# A nanobody against a BadM/Rrf2 family regulator

The target is a bacterial transcriptional regulator of the BadM/Rrf2 family.

Target sequence: MFISTRGRYALRVMIDLAETSNGEYVPMKTIAERQDISLKYLERILPILKKNGLVEGIQGKGGGYRLCRAPEKYPVGEILRLTEGDLAPVACLECGAAPCDRRNECRTIGMWEKLDSLINDYFDGVTIADLMKK

Starting nanobody, numbered sequentially like the target: QVQLVESGGGLVQPGGSLRLSCVASGFTGRFYLSNWFRQAPGKEREFVAGVTRKGKLTYYADSVKGRFTVSRDDAKNTVYLQMNSLKPEDTGVYYCKRFPRGQSEPLWGQGTQVTVSS

This is the structural model for those sequences.
Amino acid sequence: MFISTRGRYALRVMIDLAETSNGEYVPMKTIAERQDISLKYLERILPILKKNGLVEGIQGKGGGYRLCRAPEKYPVGEILRLTEGDLAPVACLECGAAPCDRRNECRTIGMWEKLDSLINDYFDGVTIADLMKK
Amino acid sequence: QVQLVESGGGLVQPGGSLRLSCVASGFTGRFYLSNWFRQAPGKEREFVAGVTRKGKLTYYADSVKGRFTVSRDDAKNTVYLQMNSLKPEDTGVYYCKRFPRGQSEPLWGQGTQVTVSS
């Protein structure tokens, strides 16, 4: 498992919107300036979040993005799965992994399944509200 | 292919109750987060309720808190939404969204219509 720049930046965007929007749409340029993230990179992240019902977006002048839930209603795991995909700790638990030839004989698989559960349950128990200042 | 199918919608009077179900078919693995959304005509989908894998954390939109209860039964691959004290404002198409283990994208159901009117 590896949390990339895409996952980290998506979280920073969500926190920024939670702390600043007050229900109004925030232009992508404004998010880019505050977070020091290129507009080009935000154009990759924000549509994923909108497509999956995490933010609302309006095109055109006066447009931008805003949260569509209170911050305490966004588990971090939801955001990370949308941007990183699988949160599996090892290859044989990854998205689309073929059945392991050794799964019936694997002495460590039970340990990895427990770790997988711990990781996913942890991220699902942290919300955007928990990451906001104060 | 994996599909989520919602059921239990219908027409009900204000103050009534409905229980929605979202059954997963074609998938025997684990689901993590499971959410309910709804969409009224002419509006965007809005979050209604969510539940974590173990059911330890449930969370609700303010507009439904205290009236709706989300739960899950992993043995049946099903997530439920118990809706009590229904109001005309609860009218809409209700969608299930679930995060299956081993998939990079969440699954959405096709929706079930809930209509609250006298």

Every structure and binding effect we discuss is predicted by computer, and none is measured.

## 1. Q103F/S104A

We begin in the binder's CDR3, where Q103 grazes target C95 and S104 grazes target R81 and G85. The Q103F/S104A design scores above the starting nanobody and becomes the parent, the design we build on. F103 now also brushes target D86, and A104 reaches C95. Such faint contacts explain little, and we cannot divide the credit.

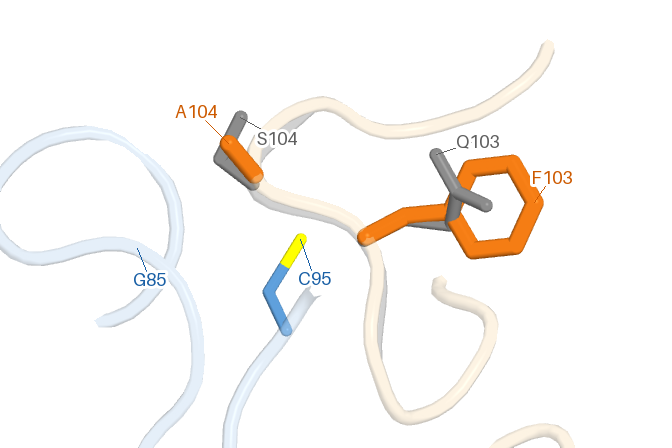
Q103F/S104A near target G85 and C95, with old side chains gray, new ones orange and target residues blue. Each close-up shows one of several predicted models, with close polar atoms joined by dashes; the text counts only contacts that most of the models share.

## 2. R53G/R101K

Here we replace arginines that form salt bridges: R53 in CDR2 with target D121, and R101 in CDR3 with target D116. The result scores below the parent. K101 keeps its bridge, but G53 has no lasting contact, and binder L33, K97 and F99 each lose some hold. Removing the R53 side chain may unsettle the interface, though either replacement could contribute.

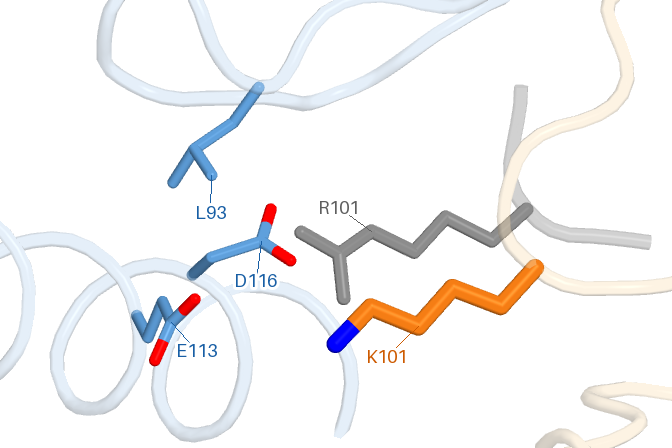
R101K with target L93, E113 and D116.

## 3. T52N

T52, in CDR2, only skims target D124. With asparagine there, the design scores level with the parent, which we keep. N52 rests against D124 and hydrogen-bonds to its backbone. Perhaps that bond merely repays the cost of displacing water.

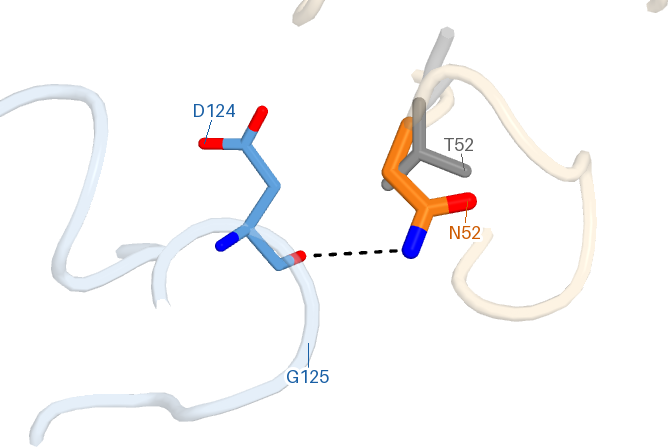
T52N beside target D124 and G125.

## 4. K97Y/F99W

In CDR3, K97 pairs with target E78 and hydrogen-bonds to the backbone of target N52, while F99 lies against target E78, R81 and L82. K97Y/F99W scores below the parent. The prediction gives no reliable placement, so the new contacts are unknown. Crowding by the larger rings is plausible, but we cannot single out either.

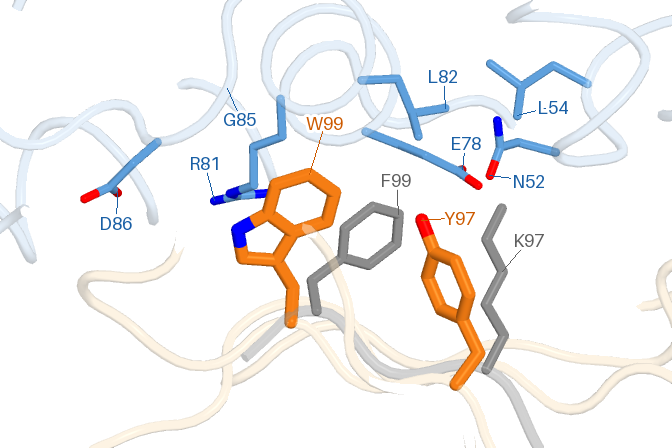
K97Y/F99W among target N52, E78, R81 and L82.

## 5. L33Q

Now take CDR1, where L33 nestles against target P75, E78 and D124. Glutamine in its place scores far below the parent, and the docking becomes uncertain. Leucine probably suits the proline ring and the carbon portions of those acids, where a polar amide would be costly to bury.

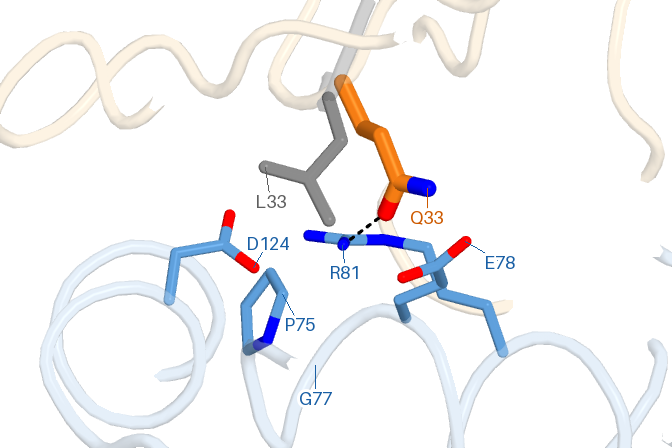
L33Q facing target P75, E78 and D124.

## 6. F99T

We return to F99 and its bed of target E78, R81 and L82, changing it alone to threonine. This scores far below the parent, with no trustworthy complex to inspect. Charged side chains have greasy stems, and threonine is probably too short to cover them and the neighbouring leucine.

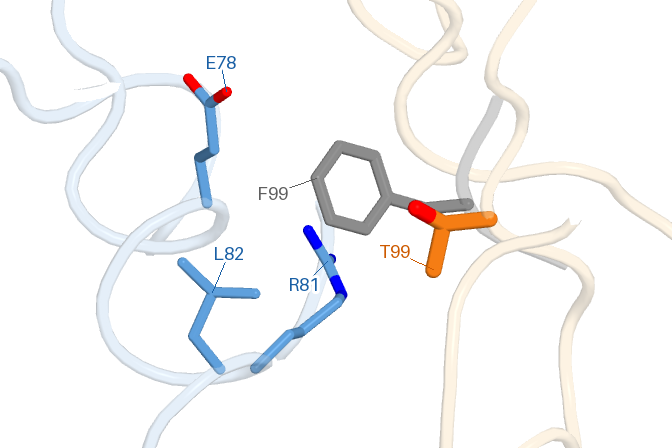
F99T with target E78, R81 and L82.

## 7. R53G

What about R53G by itself, at the CDR2 salt bridge to target D121? It scores below the parent, and its position on the target is unresolved. So this replacement needs no help from R101K to do harm. The cause may be the missing side chain or the extra flexibility of glycine.

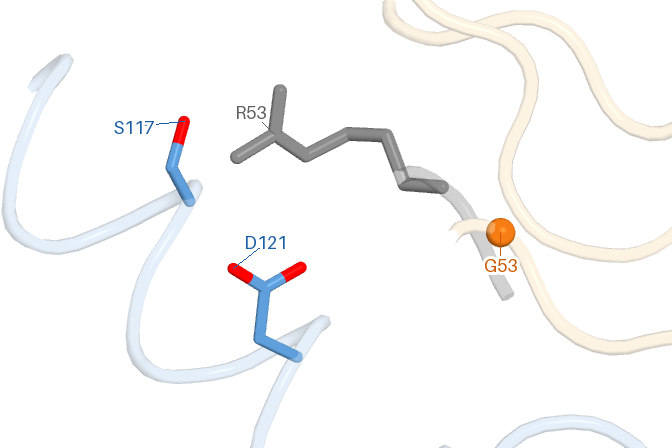
R53G near target S117 and D121.

## 8. K54Y/K97Y

Next, lysines become tyrosines: K54 in CDR2, which pairs with target D121, and K97, which engages target N52 and E78. Together they score far below the parent. No dependable arrangement emerges. Both designs carrying Y97 fare poorly, hinting at limited room, but neither tests it alone.

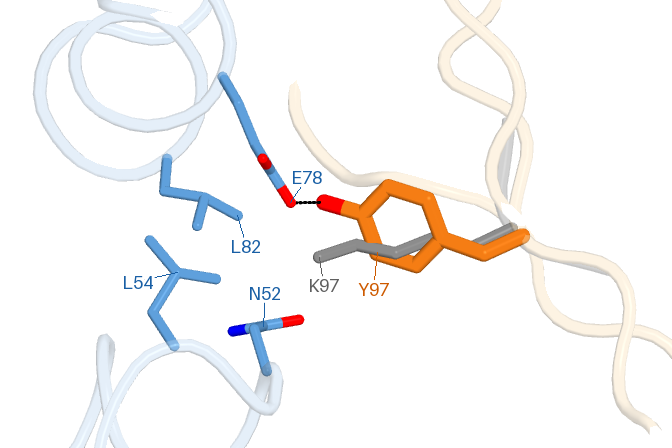
K97Y with target N52, L54, E78 and L82.

## 9. T52S/K54S

In CDR2, serines replace T52, at the edge of target D124, and K54, with its bridge to target D121. This pair scores above the parent and is carried forward. S52 settles against D124, while S54 only brushes D121. Binder Y32 gains packing against target D116, and L33 loses it against D124. The smaller residues may let the loop seat better, offsetting the lost bridge.

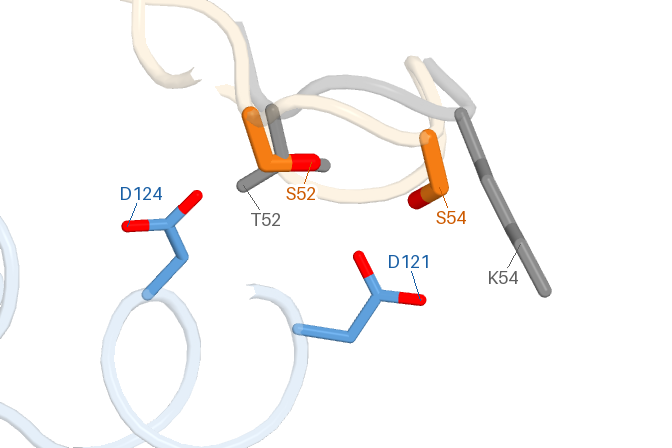
T52S/K54S beside target D121 and D124.

## 10. R53W/L57V

Binder R53 now touches target S117, bridges to D121 and hydrogen-bonds through its backbone to D124. Also in CDR2, L57 grazes target D124 and G125. R53W/L57V scores far below the parent and cannot be placed reliably. Tryptophan may be too bulky or valine too short, and this round cannot tell us which.

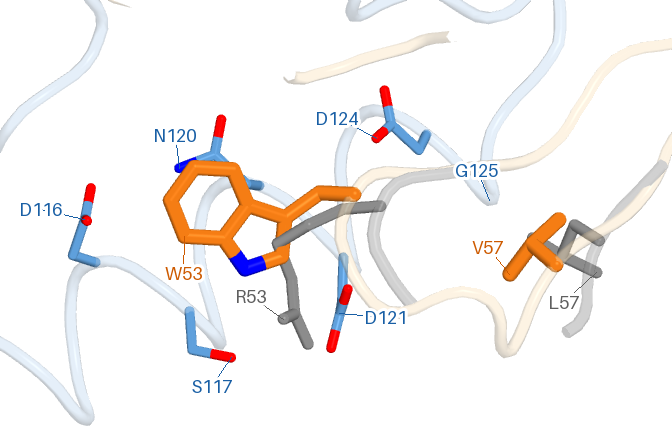
R53W/L57V along target S117, D121, D124 and G125.

## 11. G102K

G102, in CDR3, uses its backbone to hydrogen-bond with target D86 and the backbone of target C95. With lysine there, we score far below the parent, and the binding mode is in doubt. Although a positive charge might seem suited to D86, this close approach probably needs glycine's small size or unusual backbone angles.

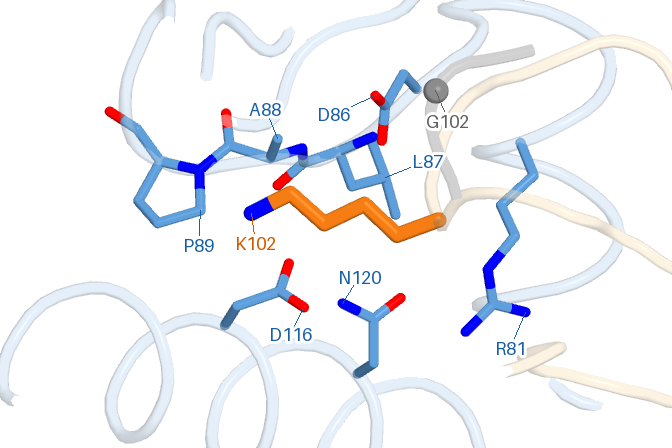
G102K laid onto the parent's pose, near target R81, D86 and L87.

## 12. R30S/F103E

R30, in CDR1, forms salt bridges with target E113 and D116 and a hydrogen bond with S117. F103 skims target G85, D86 and C95. R30S/F103E scores about even with the parent, which stays. S30 makes no persistent contact, and E103 still brushes G85 and C95. Unless the effects cancel, neither old side chain seems essential.

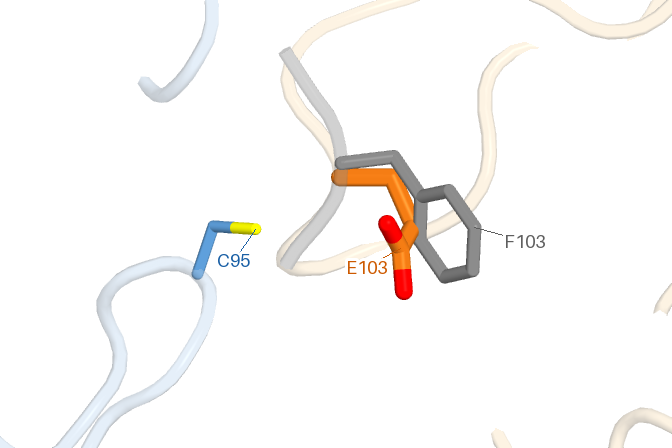
F103E next to target C95.

## 13. K97H

Back in CDR3, histidine replaces K97, the partner of target E78 and the N52 backbone. The design scores above the parent and takes its place. H97 hydrogen-bonds to N52, and the salt bridge is gone. A compact polar ring may fit here better than lysine or the larger tyrosine.

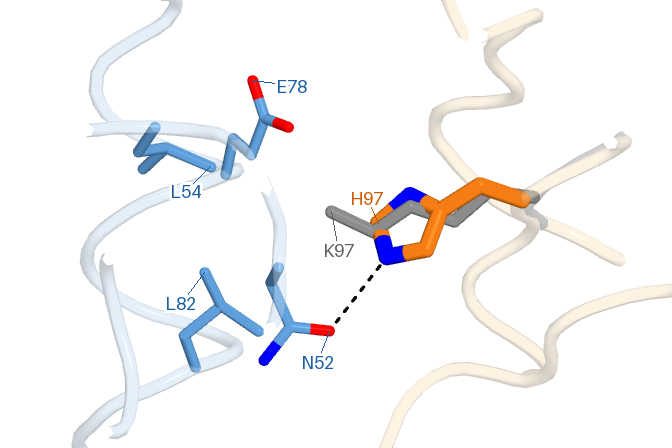
K97H among target N52, L54, E78 and L82.

## 14. A104S

A104 lightly meets target R81 and G85, and here it reverts to serine. The design ties with the parent, so alanine remains. S104 keeps those slight contacts and adds one with target D86. Either small residue seems acceptable at this margin.

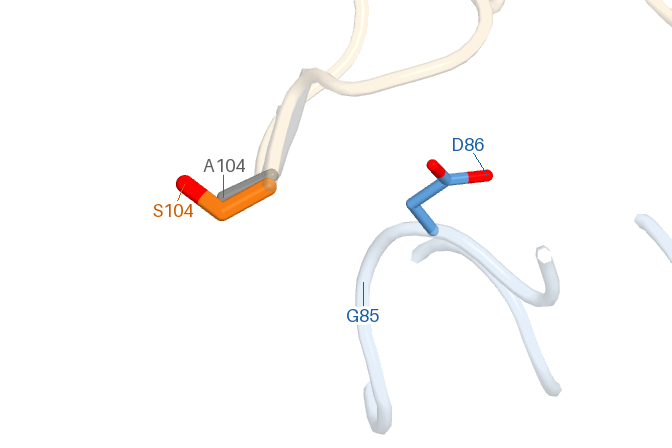
A104S near target G85 and D86.

## 15. L57S/F99N

Small polar residues now replace L57, which skims target D124 and G125, and F99, which covers target E78, R81 and L82. The combination scores far below the parent and yields no credible docking. Given F99T, losing the ring could be enough, although L57S may add to the damage.

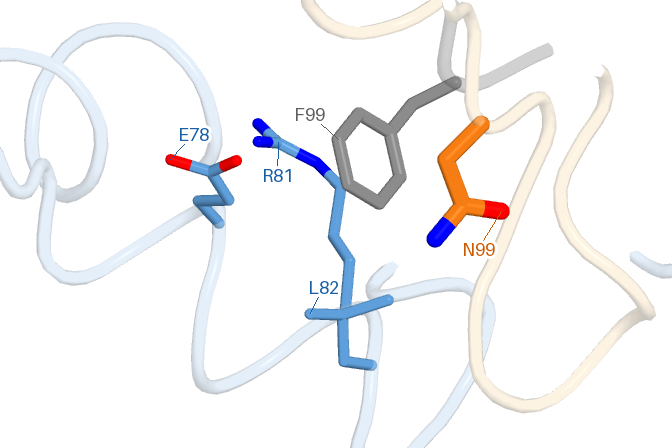
F99N laid onto the parent's pose, with target E78, R81 and L82.

## 16. L57Y

This time L57, just within reach of target D124 and G125, changes alone to tyrosine. It scores above the parent, and we adopt it. Y57 lies firmly against both residues, probably because a flat ring can cover the backbone that glycine leaves exposed. Binder S54 gains a hydrogen bond to target D121 and Y59 meets target T127, while R53 loses its D121 bridge and its packing against S117.

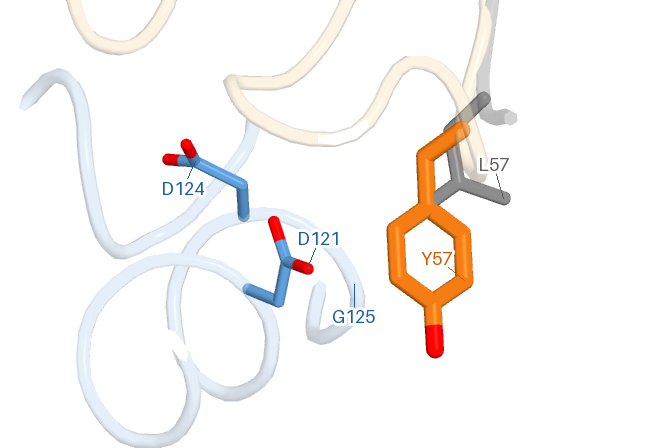
L57Y with target D121, D124 and G125.

## 17. L33I/R53I

Isoleucines replace L33, set against target P75, E78 and D124, and R53, which now only grazes target S117 and D124. The design scores much like the parent and is not retained. I33 keeps P75 and E78, and I53 leans on target N120. Binder Y32 shifts from target D116 and N120 to D86. Position 33 apparently accepts a similar hydrophobe, and R53 may matter less with its bridge already gone.

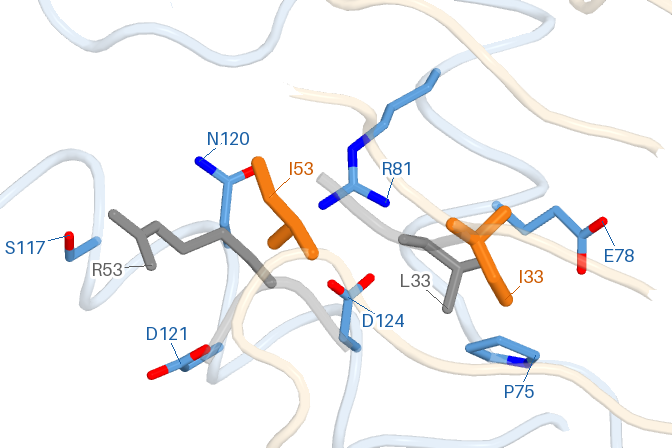
L33I/R53I among target P75, E78, N120 and D124.

## What this target wants

The best design comes from round 16 and carries T52S/K54S/L57Y/K97H/Q103F/S104A. It scores far above the start, with a confidently predicted interface.

Final sequence: QVQLVESGGGLVQPGGSLRLSCVASGFTGRFYLSNWFRQAPGKEREFVAGVSRSGKYTYYADSVKGRFTVSRDDAKNTVYLQMNSLKPEDTGVYYCHRFPRGFAEPLWGQGTQVTVSS

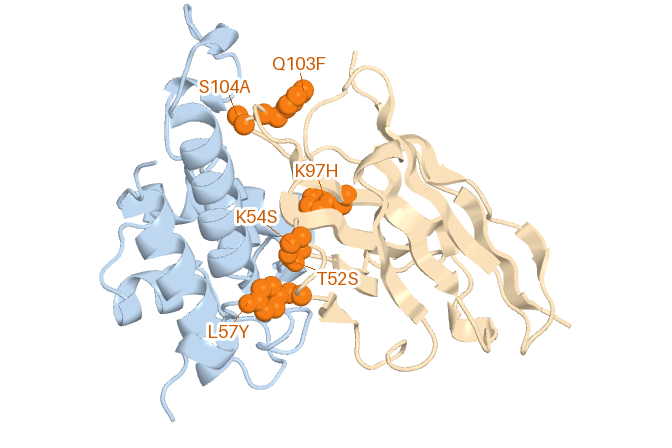
The final complex, with the target pale blue, the binder pale orange and the changed side chains as orange spheres.

The predictions favor nonpolar packing at the centre: phenylalanine at binder 99 over target E78, R81 and L82, and leucine or a similar residue at 33 against target P75 and E78. They also favor histidine at 97 for target N52, and glycine at 102 beside target D86.

In CDR2, they prefer serines at 52 and 54, tested together, and tyrosine at 57 over target D124 and G125. Binder Y32, N35 and R101 supply polar contacts to target D116, E78 and E113, though none is tested alone. Positions 30, 103 and 104 look more forgiving.

The modelled results argue against glutamine at 33, glycine at 53, small polar residues at 99 and lysine at 102, and less clearly against large aromatics at 53 and 97. Although this surface is acidic, both lysine salt bridges disappear in rounds that improve the design, so fit appears to count for more than charge alone.